Side-chain swaps in a minibinder against YezG

The target was YezG, a bacterial antitoxin from Eubacteriales, and the sequence used may represent one domain of it.

Target sequence: MIDESKLTKYYSEIAGKLDEIIPVKWDKISMYAEEVGDVSSVSFYYYTDNCMELHHSGDISEEYNVDEEIFDSLTDELIAINKKLWLEFRNAGESTWCSLTFNLDCNWKFKAKFAYERDNEIGRLEREIRWAYDELGIVPEDEYERELLEEYLKEQGKSL

Starting minibinder, 63 residues: MNYFESVLERALDAGDEKFREKLIKLYEEFQSAEESGDEKAGKYEFRFERAARRFFRHLAKNQ

Structure prediction before any mutation:
């Protein structure tokens, strides 16, 4: 059984790293992390300007002219924190999650959600697209990505 | 057509030769890592994906 204080420590570290990566004032953040086999990944959306502007973490280096190597180093540090959290579950003998959703607001209140099942018949991109819509209502601007989302919704008897 | 080939074709259709060359280089790094059993192959795949998504988001904004 995992000690609640250990979990809170990791959540605080995740929140601090997200704040460090984002070079501007933010209103809320939603992080999607995967831990599967040898592969660890993370991406996040964040909102600025009283939640009027939506941003993807992958645009930070170009949008704010941040050195790509510095951005990658900070991202690797975030991945390492998520991996350590994942290892806490395994070392405690708990079920290990496939993905983590971490939501953080500007008052530093957070909510962590774990998923223990993953659709292995699709790639990470498509899983993130589905997650972003289900979690945040985000519809991709790119036509290719939007078509993937539309197919997902159609399979569920839904549409945009 | 697989994801990588689809992305490379879309980059060609967009007419940005410099970006297409960048994507080809990233894809070749992924292929080399995968063929050699490099445990970091997934990291290279993610970098390709990030570059592609960044580019296409920029295109969508400029329409």
């Amino acid at each position: 059984m995992i000690d609640e204080s250990k979990l809170t420590k990791y959540y605080s570290e995740i929140a601090g790293k997200l704040d460090e990566i984002i070079p501007v004032k933010w209103d809320k953040i939603s992080m999607y992390a995967e831990e599967v086999g040898d592969v660890s990944s993370v991406s996040f959306y964040y909102y600025t300007d009283n939640c009027m502007e939506l941003h993807h973490s992958g645009d930070i280096s170009e949008e704010y002219n941040v050195d790509e190597e510095i951005f990658d180093s900070l991202t690797d540090e975030l991945i390492a924190i998520n991996k350590k959290l994942w290892l806490e579950f395994r070392n405690a003998g708990e079920s290990t999650w496939c993905s983590l959703t971490f939501n953080l607001d500007c008052n530093w209140k957070f909510k962590a959600k774990f998923a223990y099942e993953r659709d292995n018949e699709i790639g990470r991109l498509e899983r993130e697209i589905r997650w972003a819509y289900d979690e945040l209502g985000i519809v991709p601007e790119d036509e290719y990505e939007r078509e993937l989302l539309e197919e997902y919704l159609k399979e569920q008897g839904k549409s945009l | 057509m697989n994801y990588f080939e689809s992305v490379l074709e879309r980059a060609l259709d967009a007419g940005d030769e410099k970006f297409r060359e960048k994507l080809i280089k990233l894809y070749e790094e992924f292929q080399s890592a995968e063929e050699s059993g490099d445990e970091k192959a997934g990291k290279y795949e993610f970098r390709f994906e990030r570059a592609a998504r960044r580019f296409f988001r920029h295109l969508a904004k400029n329409q």

The site on YezG was rich in acidic residues, including D59, E62, E68, D72, D76, E128 and E145 on helices and E141 and D142 in a loop. Among them lay the basic R124, the hydrophobic or aromatic side chains of F71, L125 and Y144, and the strand residues V39, S41 and V42. The starting binder faced this surface mainly with its third helix, helped by its first.

Each candidate was made from the best design so far and compared with it. All structures and binding effects described here were computed, and however reasonable they look, none was measured.

The first candidate carried K61->R, near the end of the binder's third helix, and the swap was predicted to be beneficial. Lysine had only grazed the target's E141, whereas arginine lay against it and formed salt bridges to both E141 and D59. Its broad guanidinium group probably helped it span the two carboxylates. The swap was kept.

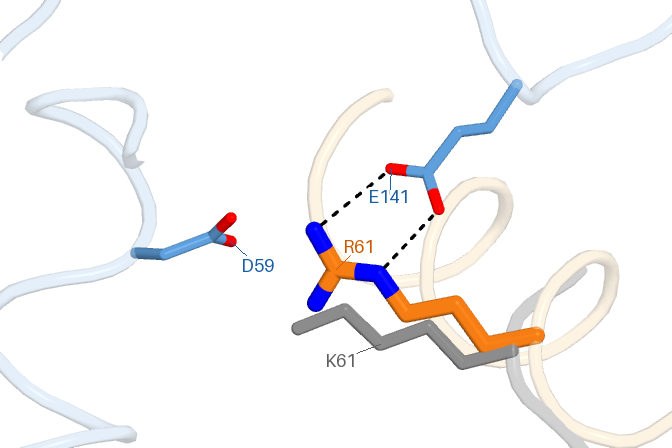
K61->R beside target D59 and E141, with the old side chain in gray, the new one in orange and target residues in blue. The close-ups each come from a single predicted structure, whose polar contacts are dashed; the text goes by what most predictions agree on, which may be fewer bonds.

Next door, A60->H was computed to be unfavorable. Histidine rested on the target's E141 as alanine had, but binder F56 lost its packing against target D142, and binder R61 its packing against E141. The larger ring may have crowded its neighbors away from the loop.

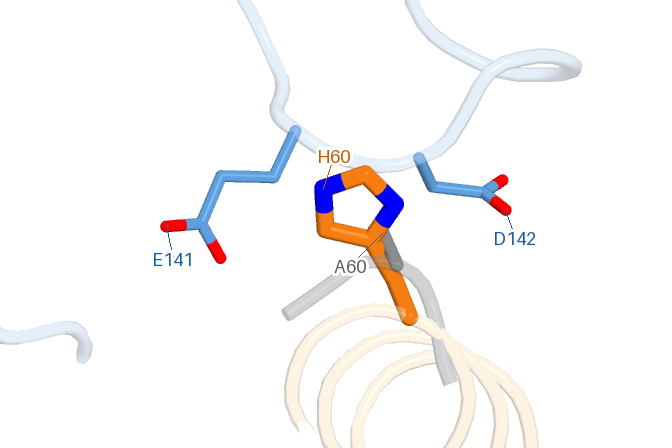
A60->H with target E141 and D142.

A second swap there, A60->N, was predicted to be neutral. Asparagine only brushed the target's D142, and the binder shifted, gaining contacts with target G58, R124 and Y144 while losing others with F71 and L125. These changes may have offset one another, and alanine stayed.

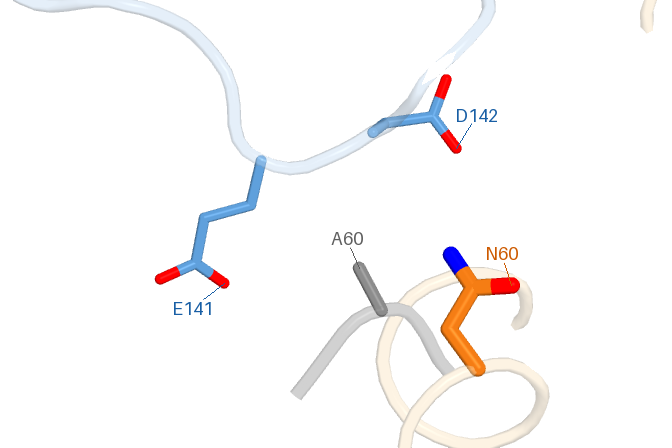
A60->N near the target's E141 and D142.

The paired swaps R53->H and R57->Y, both in the third helix, gave a large predicted loss. Binder R53 had formed salt bridges with target E128 and E145, and binder R57 with target D59. The new complex could not be modelled reliably, so its contacts were unknown. Removing two positive charges from an acidic interface was a likely cause, though neither swap could be blamed alone.

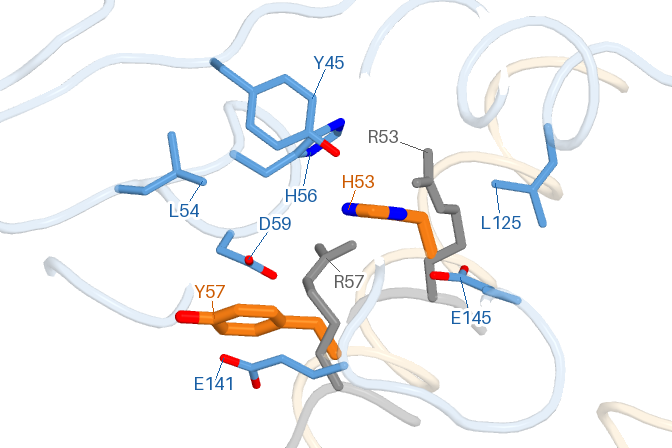
R53->H and R57->Y among target residues including H56, D59, L125 and E145.

Earlier in that helix, F46->L was inferior by the score. Phenylalanine had lain against the target's R124, and leucine touched both R124 and S41, while the packing of binder R53 and R57 rearranged. The added contact did not make a better design, perhaps because a flat aromatic ring suited the target arginine better than a branched chain did.

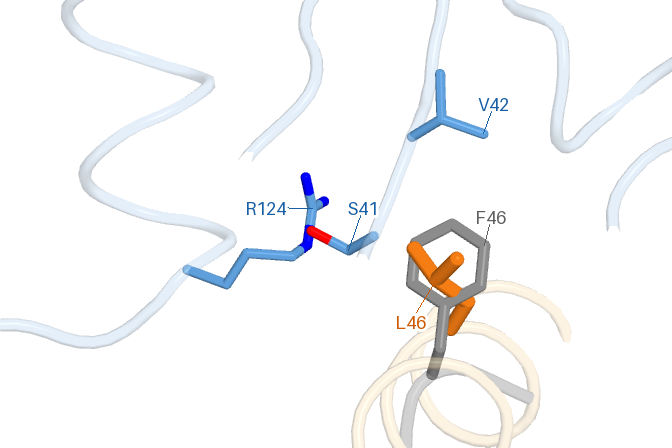
F46->L with target S41, V42 and R124.

The swap R50->K, in the middle of the third helix, was predicted to destabilize the complex. Arginine had packed against target G58 and F71 and paired with E68 and D72, but lysine retained only the D72 salt bridge. Despite new contacts elsewhere, charge alone seemed unable to replace arginine's reach and flat surface.

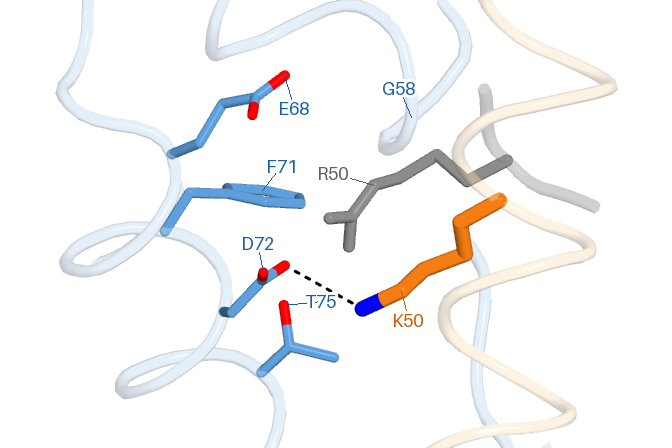
R50->K with target G58, E68, F71, D72 and T75.

In the first helix, Y3->F brought a predicted gain. Both rings sat on the target's L125, a nonpolar partner with no need for tyrosine's hydroxyl. Elsewhere, binder K22 replaced R50 as a salt-bridge partner of target E68, and binder E49 was no longer close to the like-charged target E128. The unchanged local contact did not itself explain the gain. F3 was carried forward with R61.

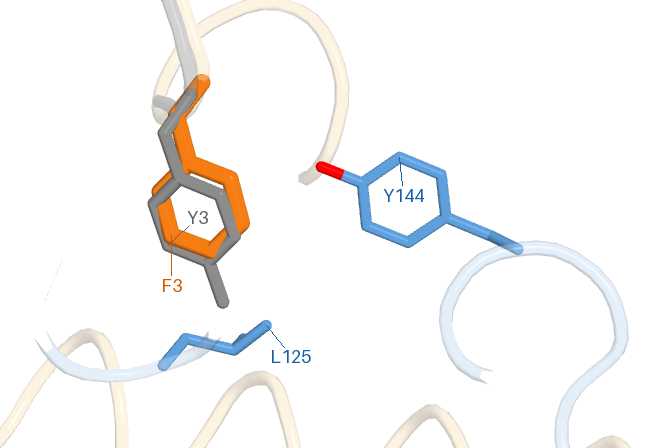
Y3->F beside target L125 and Y144.

The charge reversal E49->K, in the third helix, was computed to be strongly unfavorable. Glutamate had formed a salt bridge with target R124 and a hydrogen bond to the backbone of L125. Lysine paired with target E145 instead, the binder shifted, and its F46 lost contact with target S41, V42 and R124. Even on this acidic surface, the spot facing R124 apparently called for a negative charge.

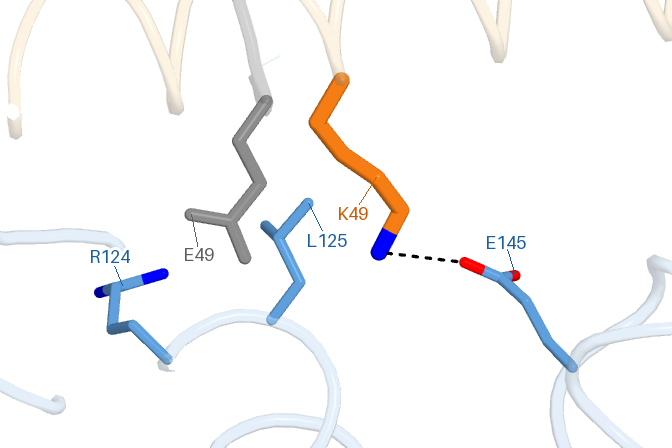
E49->K with target R124, L125 and E145.

The next candidate combined S6->Y in the first helix with R54->T in the third, and it was superior by the score. Serine had made no lasting contact, whereas tyrosine settled against the target's Y144. Threonine gave up arginine's salt bridge to target E68 but hydrogen-bonded to D59 and the backbone of G58. The aromatic packing, the short polar contacts or both could have been responsible, as neither swap was tried alone. Both entered the best design so far.

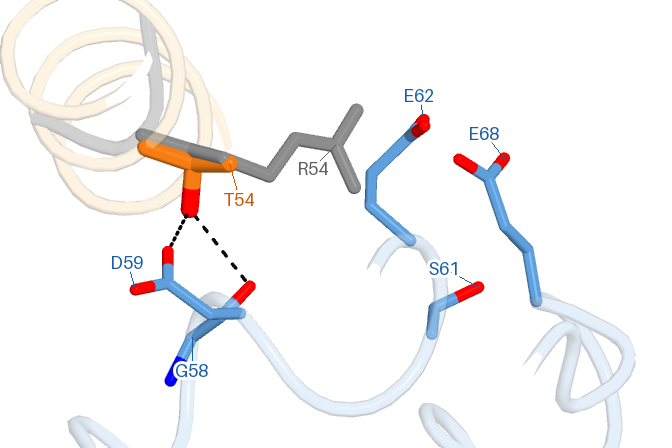
R54->T with target G58, D59, S61, E62 and E68.

With F46->H, the prediction was deleterious. Histidine kept the contacts with target S41 and R124 but exchanged packing on V42 for a hydrogen bond to its backbone. Taken with the leucine result, this suggested that the position preferred a side chain both aromatic and hydrophobic.

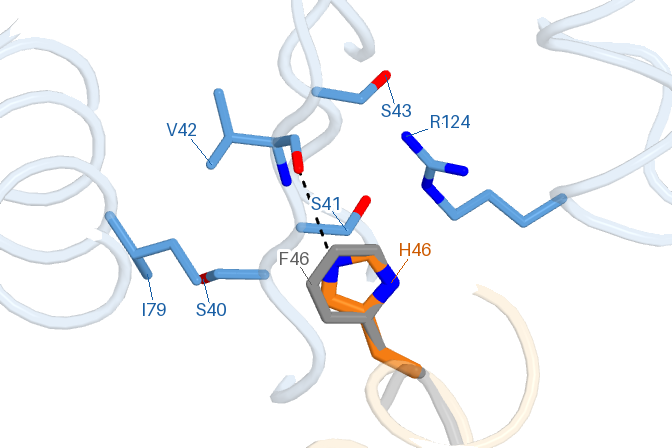
F46->H among target residues including S41, V42 and R124.

Combining R50->K with F56->L, both in the third helix, produced a large predicted loss. Lysine again lost the packing against target G58 and F71. Phenylalanine had covered target D142, Y144 and E145, while leucine reached only D142. Thinner packing at two places probably contributed, though this pair alone could not apportion the cost.

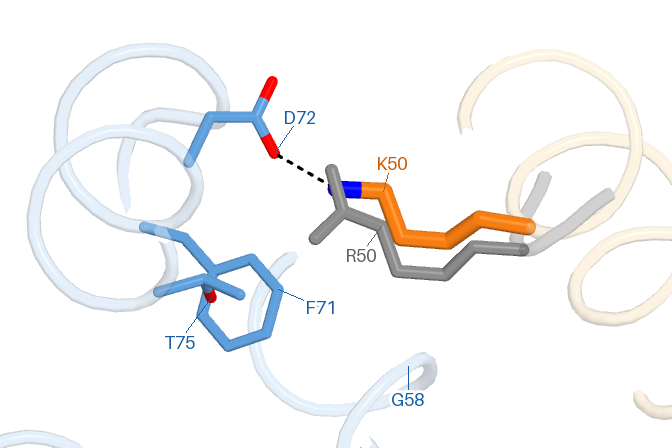
R50->K with target G58, F71, D72 and T75.

On its own, F56->L was computed to be unfavorable, though less so than the pair. Leucine again failed to reach target Y144 and E145, and binder R10 lost its salt bridge to target D142. New contacts from binder F3 and Y6 evidently did not compensate. Each half of the preceding pair had now been a predicted loss by itself.

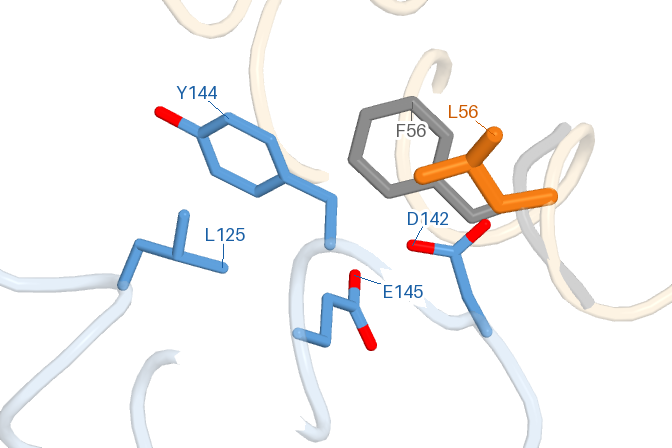
F56->L with target L125, D142, Y144 and E145.

Another third-helix pair, K43->R with F56->N, was predicted to destabilize the complex greatly. Arginine preserved lysine's salt bridge to target D76, while asparagine touched D142 but neither Y144 nor E145. The contacts pointed toward the missing phenyl ring, although asparagine was never tested alone at this position.

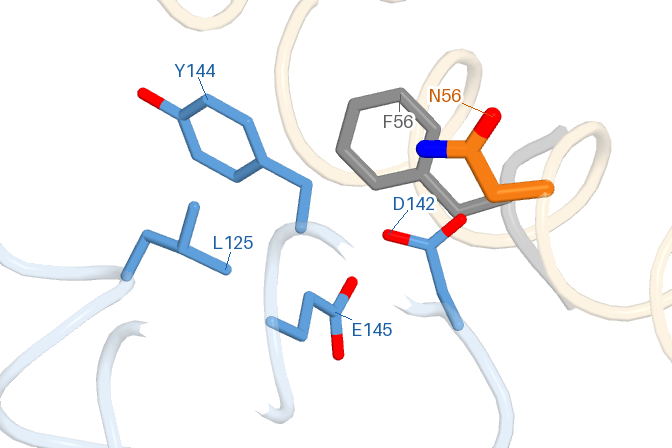
F56->N with target L125, D142, Y144 and E145.

Reversing a charge with R53->E was predicted to be deleterious. Glutamate still lay against the target's L125, but the salt bridges to E128 and E145 disappeared, and its carboxylate sat close to that of E145. Attraction had probably given way to repulsion.

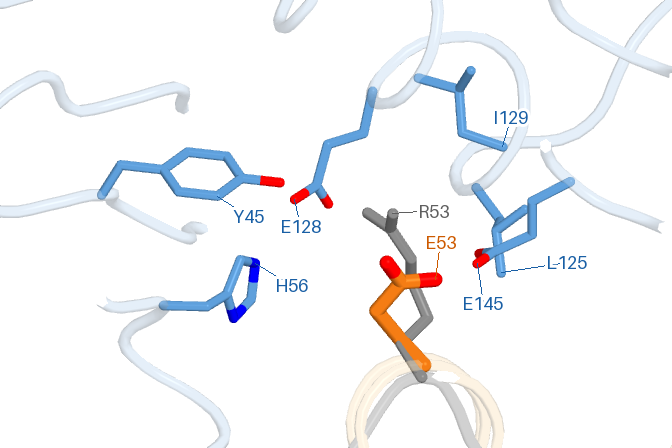
R53->E among target residues including L125, E128 and E145.

Tried singly, K43->R was about level by the score. The salt bridge to target D76 persisted, and an added contact with target I79 brought no clear benefit, so lysine stayed. This made F56->N the likelier source of the earlier pair's large loss.

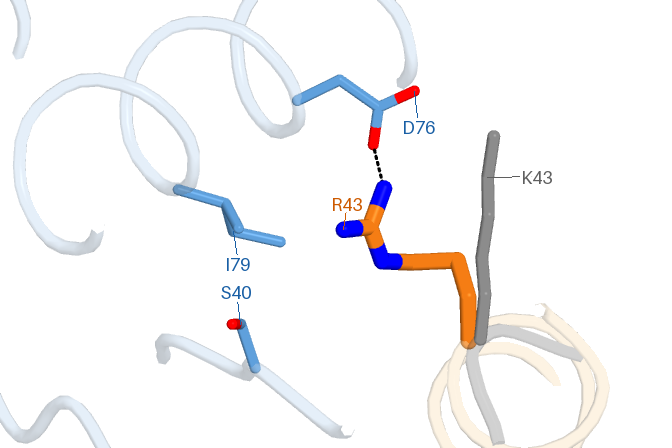
K43->R with target S40, D76 and I79.

Near the start of the third helix, G42->I was predicted to be neutral. Isoleucine, like glycine, only skimmed the target's V39, suggesting a position at the rim where extra hydrophobic bulk found little to cover. The swap was not kept.

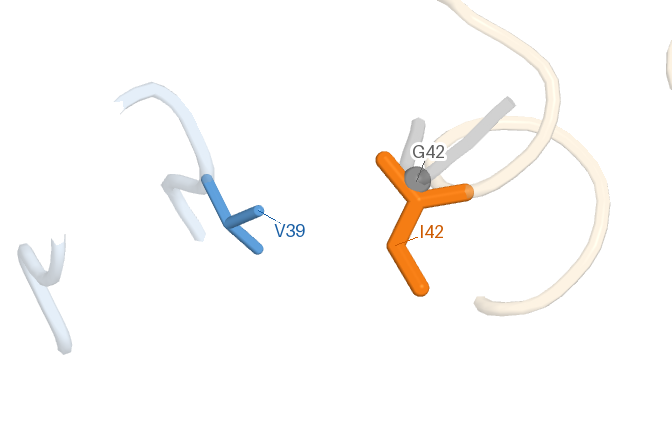
G42->I near target V39.

The swap R47->Y, in the same helix, was computed to make little difference. Arginine had rested on target D72 and formed a salt bridge with D76. Tyrosine kept the packing and hydrogen-bonded to D76 and the backbone of D72. One set of polar contacts seemingly stood in for another, and arginine was retained.

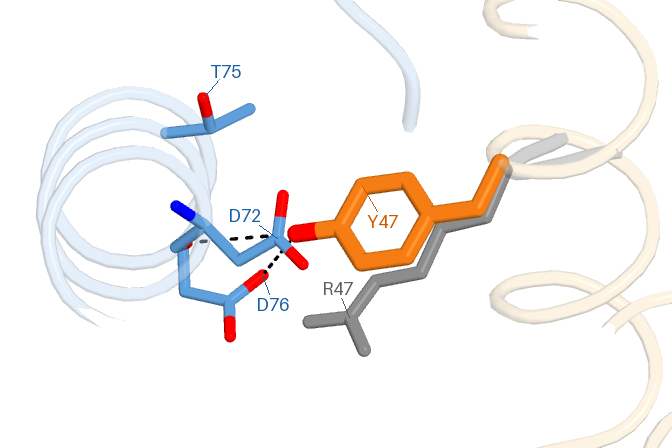
R47->Y with target D72, T75 and D76.

The best design overall therefore carried Y3->F, S6->Y, R54->T and K61->R. It was far superior to the start by the score, and its interface was modelled with confidence.

Final sequence: MNFFEYVLERALDAGDEKFREKLIKLYEEFQSAEESGDEKAGKYEFRFERAARTFFRHLARNQ

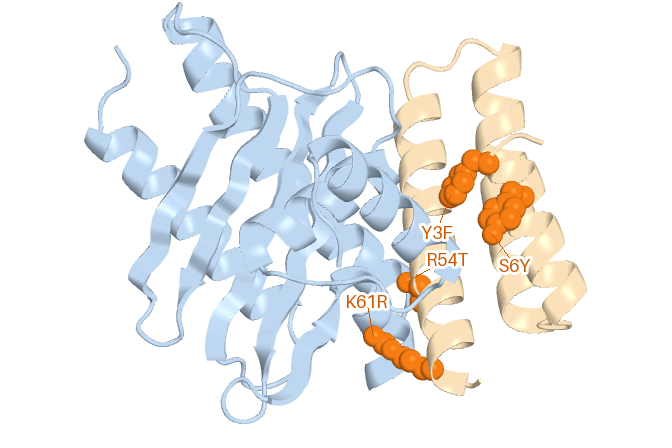
The whole final complex, with the target in pale blue, the binder in pale orange and side chains that differ from the start as orange spheres.

The predictions favored a binder whose third helix met YezG's acids with arginines: R50 against target D72, R53 against E128 and E145, and R61 between D59 and E141. Binder R57 also paired with target D59, though it was never varied alone. At position 49 they favored glutamate, facing the target's R124. They also favored phenylalanine at binder position 3 on target L125, at 46 on S41, V42 and R124, and at 56 across D142, Y144 and E145. Binder Y6 and T54 were favored as a pair, adding packing on target Y144 and hydrogen bonds to G58 and D59.

The swaps tried at binder positions 42, 43 and 47 made little predicted difference on their own. The changes to avoid, by these predictions, were reversing the charge at 49 or 53, substituting lysine for arginine at 50, replacing the phenyl rings at 46 or 56 with smaller or more polar groups, and putting a bulky histidine in place of alanine at 60.